Biochemist: The target is a MaoC-like domain-containing protein from Alicyclobacillaceae, possibly one domain of a longer chain. Target sequence: MKRQVEVGMELPELVKGPVTHTDLVKYSGASGDYNPIHTVESFAKAVGLGGVIAHGMLTMAYVGQLLTDYASNDADLVDYGVRFRSMVRPGDTITCKGTIVKVEPSDKGMLAYIQVQALTQNNEVVIKGNATLRFDR
The binder is a nanobody of 118 residues. Starting sequence: EVQLVESGGGLVQAGGSLRLSCAASGSTFGGFPSRWYRQAPGKQRELVASIFGSGNIYYVDSVKGRFTISRDNAENTLYLQMNSLKPEDTAVYYCWDFPDDDTFREYWGQGTQVTVSS

In silico complex, binder last:
């Protein structure tokens, strides 16, 4: 195995943002998710959100980028799931982190199990999740 | 404390079916993979099937098309449906889980005996 992958290793952090209102408008168009809670301030306030919030899928994609950047050409992402813990708003900067928590042999090489999270500039957890990378051999 | 309890084993004739269950307490299935292993007398424990948090599933070739792994979130239970059983399927079957509970420990059930007679 060419890449060193051990329990306790941290993935290189990925920092995204600050998230802008324009980012949310762009993501609505790109994703087809036109729910006005993401783009229309008055609507988001009226439904009790206090203002627009980012799409959960946008934040999930940030953490997905952390994983695919780490995997590079050396691994396949074979499982990835997240739980949303709090909302992301315009002005938030999102730091994505990952830690390898288990490594084991597989038929084609090695599996690495990774616990991931994303936090705001205020250290508020917005995502917790789990991923599995399969490294070839 | 995490506990995994298997049930549903027994004696069955070749060609028959059994459904194994593994009830979890102290944690829930999901997040990381859950698995069934088996160990025949005098052999090493071997992987039978895995189900990942996303629902992706892997089977060892010898059981493909005959066994189905599934889970029920409402019952917090992992299942193995075993059809077209063969004498070589005779083994103690073990439930395995690696729960996302920040302990980073794998857990094993005590096993349930499956005996397939010809």
């Amino acid at each position: 195995m060419k890449r060193q992958v051990e329990v306790g290793m941290e993935l290189p952090e990925l920092v995204k943002g600050p998230v802008t209102h324009t980012d949310l408008v762009k993501y609505s168009g790109a994703s087809g998710d036109y729910n006005p809670i993401h783009t229309v301030e008055s609507f988001a306030k009226a439904v009790g959100l206090g203002g627009v919030i980012a799409h959960g899928m946008l934040t999930m994609a940030y953490v997905g980028q952390l994983l695919t950047d780490y995997a590079s050409n050396d691994a396949d992402l074979v499982d990835y799931g997240v739980r949303f813990r709090s909302m992301v708003r315009p002005g938030d900067t999102i730091t994505c982190k990952g830690t390898i928590v288990k490594v084991e042999p597989s038929d084609k090489g090695m599996l690495a199990y990774i616990q991931v999270q994303a936090l705001t500039q205020n250290n508020e957890v917005v995502i917790k999740g789990n991923a599995t990378l399969r490294f070839d051999r | 404390e995490v506990q995994l309890v298997e049930s549903g084993g027994g004696l069955v004739q070749a060609g028959g079916s059994l459904r194994l269950s593994c009830a979890a307490s102290g944690s829930t299935f999901g997040g990381f993979p859950s698995r069934w292993y088996r160990q025949a007398p005098g052999k090493q424990r071997e992987l039978v099937a895995s189900i990942f948090g996303s629902g992706n599933i892997y089977y060892v070739d010898s059981v493909k098309g005959r066994f189905t792994i599934s889970r029920d979130n409402a019952e917090n239970t992992l299942y193995l449906q075993m059809n077209s059983l063969k004498p070589e399927d005779t083994a103690v079957y073990y439930c395995w889980d690696f729960p996302d509970d920040d302990t980073f420990r794998e857990y094993w059930g005590q096993g349930t005996q499956v005996t397939v007679s010809s």
Both are numbered straight along the chain, not by an antibody scheme. Where is the site?

Structural biologist: On a face built from the target's strands. It has acids (Asp79, Glu104), bases (Lys102, Arg134), aromatic Tyr80 and Tyr113, small hydrophobics such as Val78, Val101 and Ile114, and polar Gln115 and Asn130. Structures and outcomes here are all computed, the outcomes from interface scores; nothing was measured. The starting nanobody has no reliably predicted placement, so its contacts can't be listed.

Biochemist: Take P33R+D100Q, a CDR1 swap and a CDR3 swap. With no dependable pose, we can't say what Pro33 or Asp100 touches. Evaluate the variant: better binder, worse binder, or equivalent?

Structural biologist: Worse binder, by prediction, so the parent sequence stays as it was. The variant has no trustworthy pose either. Arg33 adds a positive charge and Gln100 removes a negative one, but no contacts show whether that is the cause.

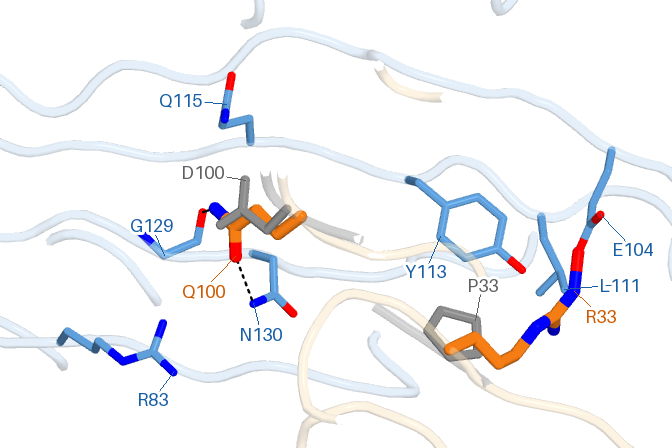
P33R and D100Q in close-up, old side chains gray, new ones orange, and target residues including Glu104, Tyr113, Gln115 and Asn130 blue. These views use one predicted model apiece and draw its polar contacts as dashes; some don't hold up in repeat predictions, and the text doesn't count them.

Biochemist: Now Y58E in CDR2 with E106D in CDR3, on the same parent. The old contacts are again unknown. Does this variant gain or lose predicted affinity?

Structural biologist: It gains a great deal of predicted affinity and becomes the parent sequence. The model now settles into a clear pose. Glu58 forms a salt bridge with the target's Arg134, and Asp106 forms one with Lys102 while also packing against it. The likely reason is charge: two binder acids meet two target bases. The swaps came together, so neither can claim the gain alone.

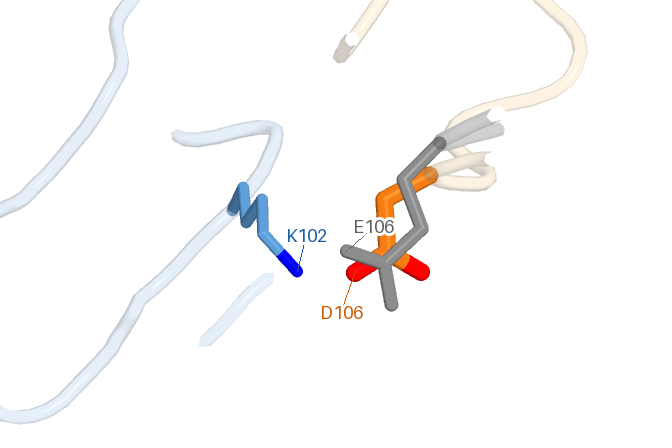
Close-up of E106D with the target's Lys102.

Biochemist: With a pose, we can read old contacts. In F32Y+F98H, Phe32 of CDR1 packs against Val101, Tyr113, Ile114, Gln115 and Asn130, and Phe98 of CDR3 against Val101, Lys102 and Tyr113. What is the predicted effect on binding?

Structural biologist: Negative, and strongly so; the parent sequence stands. The variant's pose is no longer reliable, so no new contacts can be read. Histidine is smaller and more polar than phenylalanine, which probably suits this largely hydrophobic contact less well. Tyr32 changes less, but this pair can't separate the two.

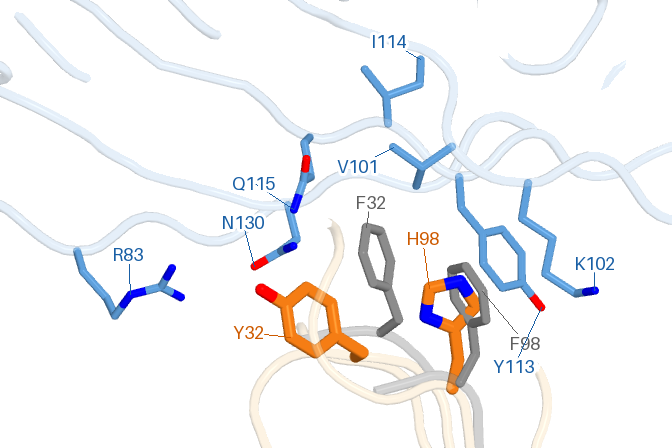
F32Y and F98H, with the variant laid onto the earlier design's pose, near Val101, Lys102, Tyr113 and Asn130.

Biochemist: G31N+P33T keeps us in CDR1. Gly31 only grazes Asp79 and Asn130, while Pro33 packs on Tyr113. Better binder, worse binder, or equivalent?

Structural biologist: A far worse binder, the model predicts, and the parent is kept. The interface can't be placed with confidence. Thr33 is more polar than proline, perhaps a poorer partner for the ring of Tyr113, but Asn31 may matter just as much.

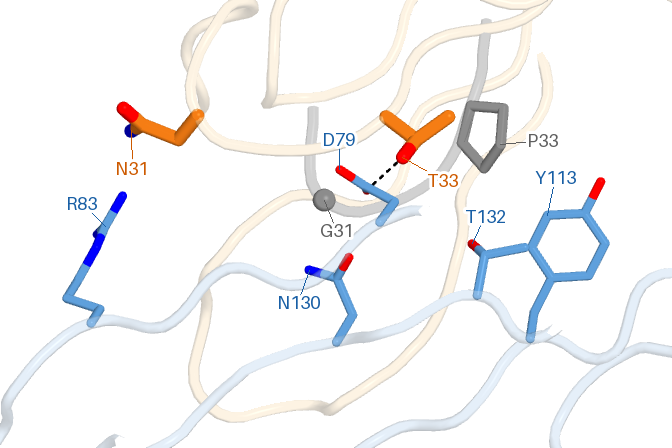
Close-up of G31N and P33T, with Asp79, Tyr113 and Asn130 among the target residues.

Biochemist: F52Y+T103E pairs CDR2 with CDR3. Phe52 packs on Asp79 and Thr132; Thr103 has no steady contact with the target. Does the variant gain or lose affinity in the prediction?

Structural biologist: It gains affinity, a plain predicted improvement, and both swaps carry forward in the new parent sequence. Tyr52 keeps the packing, extends it to Val78 and adds a hydrogen bond to Arg134. Its hydroxyl, which phenylalanine lacks, plausibly helps. Glu103 still has no steady contact, though nearby Phe104 now also packs on Gln115, so the credit remains shared.

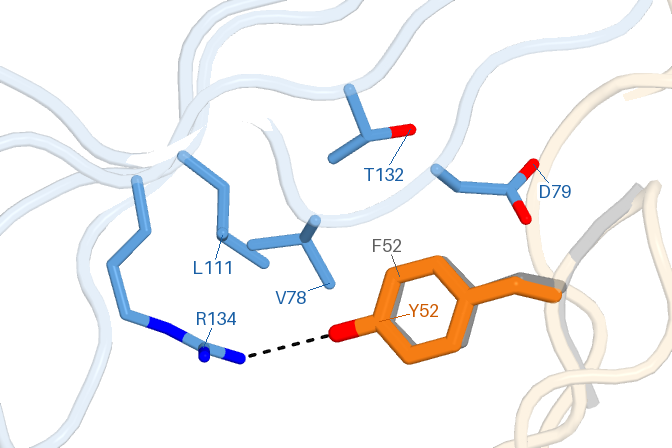
Close-up of F52Y near Val78, Asp79, Thr132 and Arg134.

Biochemist: F32W+F98W puts a larger aromatic at both phenylalanines. Phe32 covers Val101, Tyr113, Ile114, Gln115 and Asn130; Phe98 covers Val101, Lys102 and Tyr113. What is the predicted effect?

Structural biologist: Negative, by a large margin, and the parent sequence doesn't change. No dependable contacts remain for either tryptophan. Both swaps keep an aromatic ring, so the extra size is the likelier problem, at one position or both.

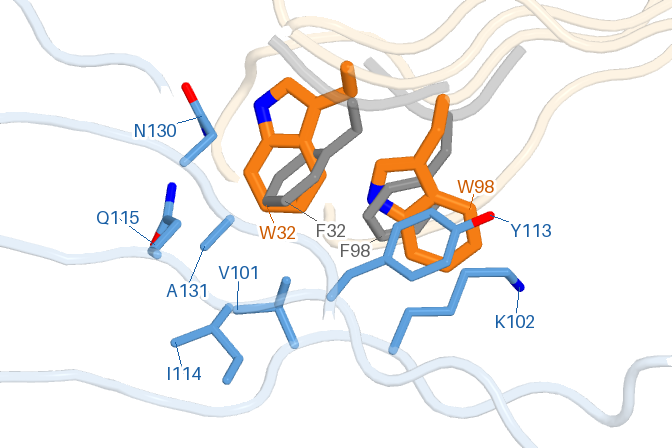
F32W and F98W, with the variant laid onto the earlier design's pose, near Val101, Tyr113, Ile114 and Asn130.

Biochemist: Consider F32S+F104M. Phe32 has that same broad contact, and Phe104 in CDR3 packs on Val101 and Gln115. Evaluate it: better, worse, or equivalent?

Structural biologist: Much worse as a predicted binder, so the parent stays. The pose is lost. Serine is small and polar, and probably can't replace the broad packing of Phe32. What Met104 contributes can't be told from this pair.

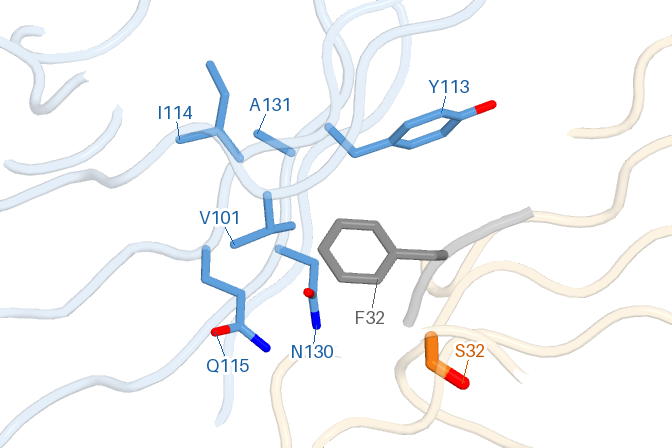
Close-up of F32S near Val101, Tyr113, Ile114, Gln115 and Asn130.

Biochemist: P33L+G53H changes CDR1 and CDR2. Pro33 packs on Tyr113, and the backbone of Gly53 hydrogen-bonds to Asp79. Is predicted affinity gained or lost?

Structural biologist: Lost, heavily, and the parent sequence is retained. This time the contacts are readable. Leu33 still packs on Tyr113, but His53 packs on Gly81 and Asn130 and no longer makes the backbone bond to Asp79. Elsewhere, the Asp106 salt bridge with Lys102, the Tyr52 hydrogen bond to Arg134 and the packing of Trp96 on Tyr113 all disappear. The bulk of histidine, where glycine had no side chain, may be what disturbs the fit.

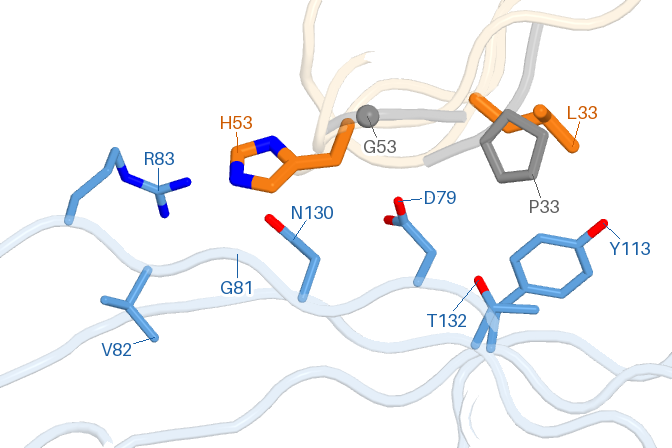
Close-up of P33L and G53H, with Asp79, Gly81, Tyr113 and Asn130 among the target residues.

Biochemist: F32Y+N56M brings Tyr32 back with a different partner. Phe32 has its usual packing; the side chain of Asn56, in CDR2, hydrogen-bonds to Asp79 and to the backbone of Val78. What is the predicted effect on binding?

Structural biologist: Neutral: predicted affinity is about the same, and the parent sequence remains. Tyr32 keeps most of the packing and adds hydrogen bonds to Asn130 and to the backbone of Ile114 and Gln115. Met56 packs on Val78 but gives up both of Asn56's hydrogen bonds, and Asp100 loses one to Gln115. Gains and losses seem to offset. Tyrosine therefore looks tolerable at position 32, at least in this pairing.

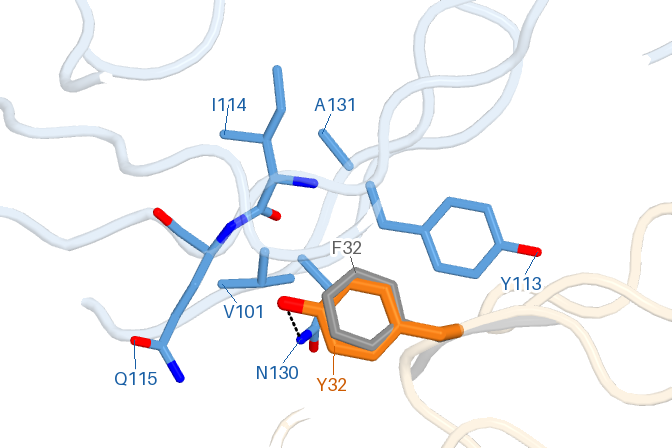
Close-up of F32Y near Val101, Tyr113, Ile114, Gln115 and Asn130.

Biochemist: Then S54G+F98W. Ser54 in CDR2 bonds to Asp79 through both its backbone and its side chain, and Phe98 packs on Val101, Lys102 and Tyr113. Better binder, worse binder, or equivalent?

Structural biologist: A far worse binder in the prediction; the parent is unchanged. No reliable pose survives. Glycine has no side chain to renew the bond to Asp79, which may contribute, but Trp98 could equally be responsible.

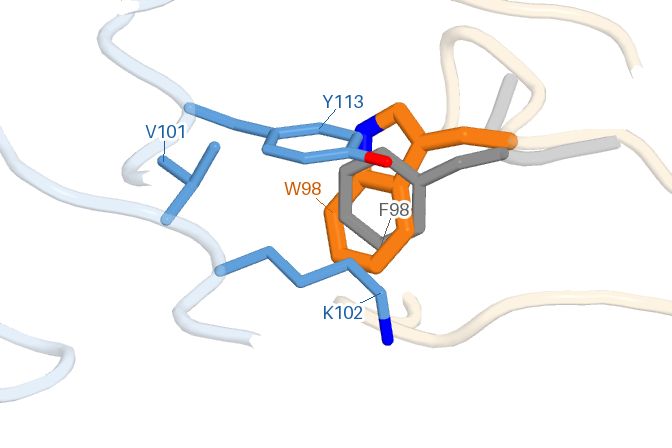
F98W, with the variant laid onto the earlier design's pose, near Val101, Lys102 and Tyr113.

Biochemist: F98L+D100R stays within CDR3. Phe98 has the packing just described, and Asp100 hydrogen-bonds to Gln115 and Asn130. Does the variant gain or lose affinity, as modelled?

Structural biologist: It loses a large amount, and the parent sequence holds. The new side chains have no dependable placement. Leucine is hydrophobic but has no aromatic ring, a plausible weakness at position 98. Arg100 also reverses a charge, so the blame can't be divided.

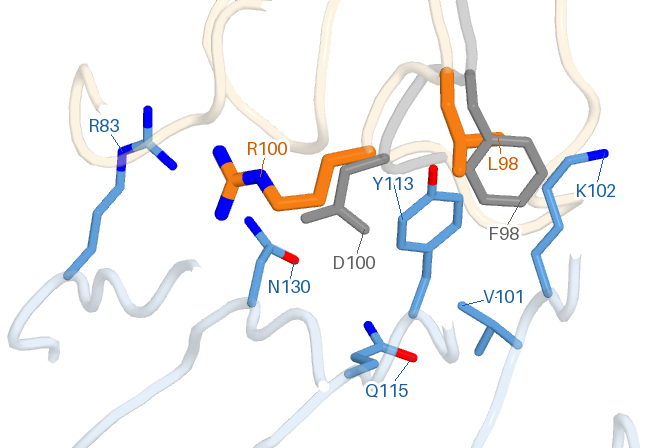
Close-up of F98L and D100R, with Val101, Lys102, Tyr113, Gln115 and Asn130 among the target residues.

Biochemist: In G31D+Y52N, Gly31 only skims Asp79 and Asn130. Tyr52 packs on Val78, Asp79 and Thr132 and hydrogen-bonds to Arg134. The predicted effect?

Structural biologist: Negative, and large, so the parent is kept. The modelled interface is no longer defined. Asn52 is smaller and has no ring, so it probably can't reproduce the tyrosine's packing. Asp31 may add to the harm.

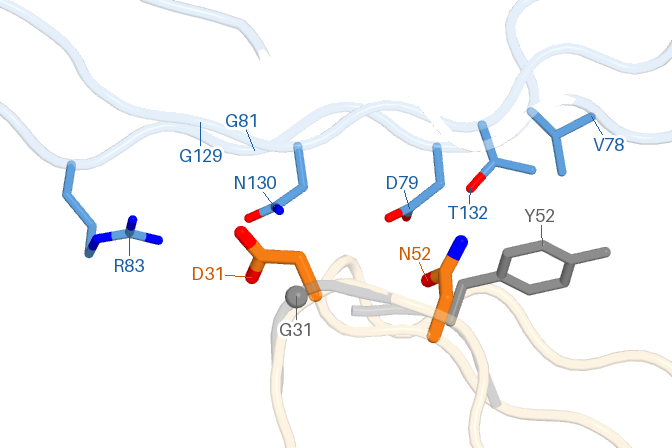
G31D and Y52N, with the variant laid onto the earlier design's pose, near Val78, Asp79, Asn130 and Thr132.

Biochemist: S54R+D100L changes two hydrogen-bonding residues: Ser54, bound to Asp79 by backbone and side chain, and Asp100, bound to Gln115 and Asn130. How do you evaluate it?

Structural biologist: As a much worse binder, by prediction. The parent sequence stays, and the variant has no trustworthy pose. Leucine's side chain can't hydrogen-bond, so it can't replace what Asp100 did. Arg54 is much larger than serine, and its share is unknown.

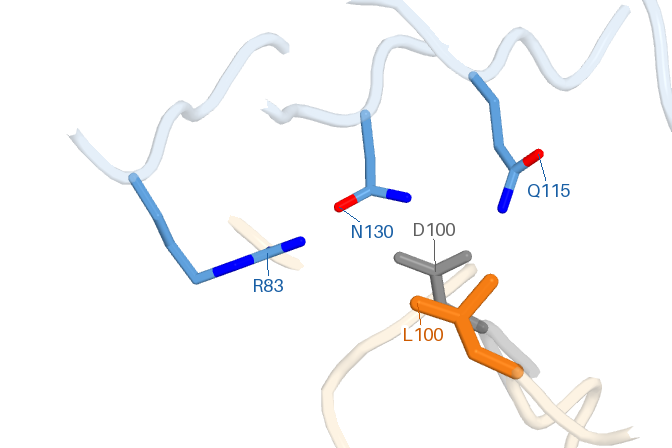
D100L, with the variant laid onto the earlier design's pose, near Gln115 and Asn130.

Biochemist: P33V+F104S, then. Pro33 packs on Tyr113, and Phe104 on Val101 and Gln115. Is predicted affinity gained or lost against the parent?

Structural biologist: Gained, plainly, and this variant becomes the parent sequence. Val33 still packs on Tyr113, as a hydrophobic side chain can, while Ser104 has only a slight contact with Val101. Asp100 now also packs on Asn130, and the backbone of Asp101 hydrogen-bonds to Gln115. Against that, Tyr52 loses its bond to Arg134 and Trp96 its packing on Tyr113. This mixed ledger doesn't fully explain the gain, or say which swap earns it.

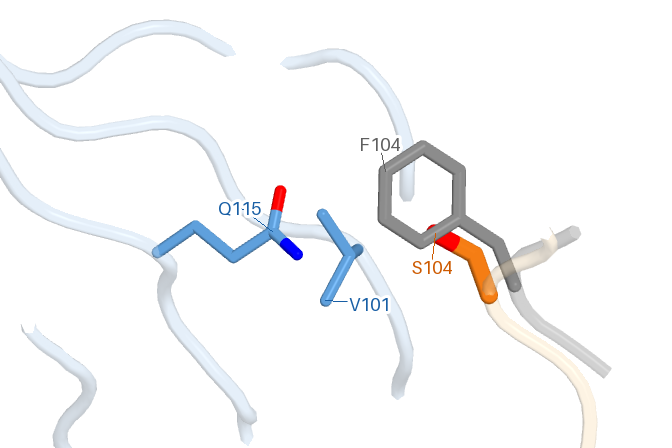
Close-up of F104S near Val101 and Gln115.

Biochemist: On that new parent, F32L+G55A. Phe32 packs on Val101, Tyr113, Ile114, Gln115 and Asn130; Gly55 in CDR2 lightly touches Asp79. What is the predicted effect?

Structural biologist: Negative, and large; the parent sequence is unaltered. No contacts can be trusted in the new model. Leu32 lacks the aromatic ring, which likely weakens that broad packing, though Ala55 isn't cleared.

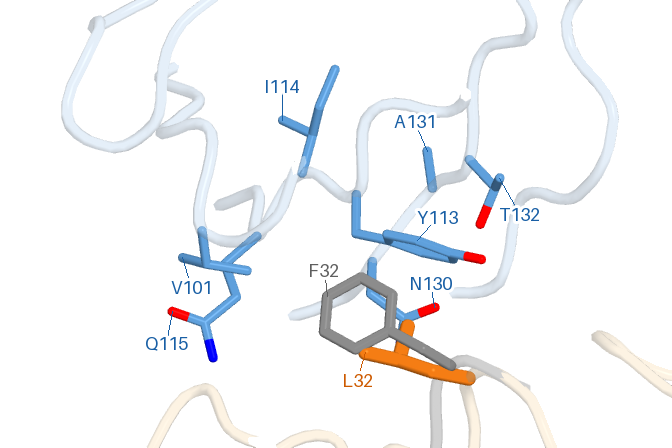
F32L, with the variant laid onto the earlier design's pose, near Val101, Tyr113, Ile114 and Asn130.

Biochemist: F32Y+S54I gives Tyr32 another partner. Phe32 packs as before, and Ser54 makes its backbone and side-chain bonds to Asp79. Better binder, worse binder, or equivalent?

Structural biologist: A far worse binder, the prediction says, and the parent remains. The pose is lost again. Isoleucine's side chain can't hydrogen-bond to Asp79. Since Tyr32 was tolerated beside Met56, suspicion falls more on Ile54, though that test was on an earlier parent.

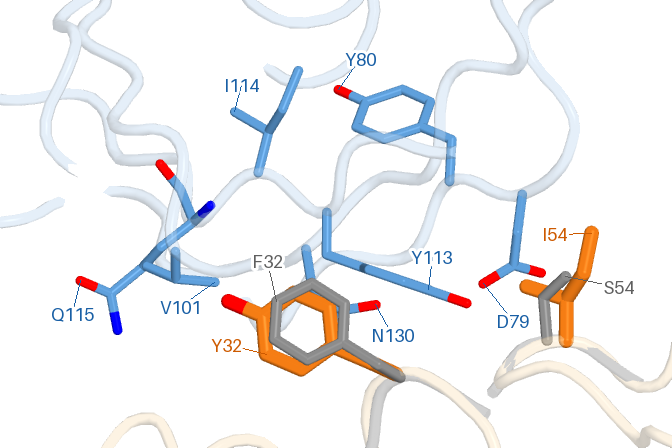
Close-up of F32Y and S54I, with Asp79, Tyr113, Ile114 and Asn130 among the target residues.

Biochemist: And G31A+F32L, neighbors in CDR1? Gly31 now just brushes Asn130, and Phe32 keeps its broad packing. Does the variant gain or lose affinity?

Structural biologist: It loses affinity, heavily, in the prediction, so it isn't carried forward. The model gives no firm placement. Leu32 again lacks the ring, the likelier weakness, but Ala31 can't be excluded.

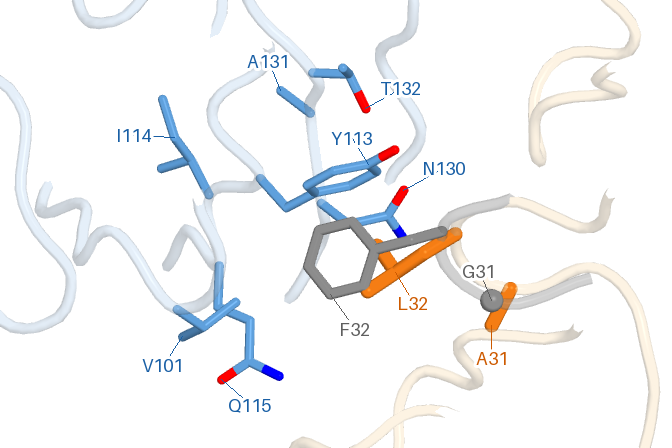
Close-up of G31A and F32L, with Val101, Tyr113, Ile114 and Asn130 among the target residues.

Biochemist: That completes the variants. Which sequence is best?

Structural biologist: The parent carrying P33V, F52Y, Y58E, T103E, F104S and E106D, predicted to be far better than the start. Final sequence: EVQLVESGGGLVQAGGSLRLSCAASGSTFGGFVSRWYRQAPGKQRELVASIYGSGNIEYVDSVKGRFTISRDNAENTLYLQMNSLKPEDTAVYYCWDFPDDDESRDYWGQGTQVTVSS

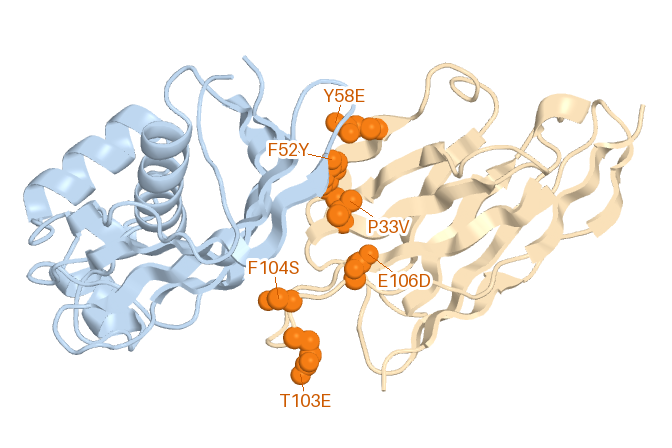
The whole final complex, target pale blue and binder pale orange, with side chains that differ from the start as orange spheres.

Biochemist: So what does this target want from a binder?

Structural biologist: The predictions favor an aromatic core flanked by acids. Position 32 wants phenylalanine, with tyrosine tolerated in one pairing; tryptophan, leucine and serine all came with large losses. Position 98 wants phenylalanine, since histidine, tryptophan and leucine all fared badly. Position 52 favors tyrosine for its packing, even though its bond to Arg134 is absent from the final model.

Around that core, acids suit the bases: Glu58 for Arg134 and Asp106 for Lys102. Arg35, never varied, pairs with the target's Glu104. Keep Asp100 for Gln115 and Asn130, and keep small, polar Ser54 for Asp79. Asn56 also bonds there, but methionine was tolerated beside Tyr32.

Position 33 favors a modest hydrophobic such as valine against Tyr113, and position 104 can be a small serine. Avoid side chains at Gly31 and Gly53, where every variant lost, always with a partner swap. Indeed, every variant changed two positions, so these are leanings for single residues, not proofs, and whether the final design really binds is unknown.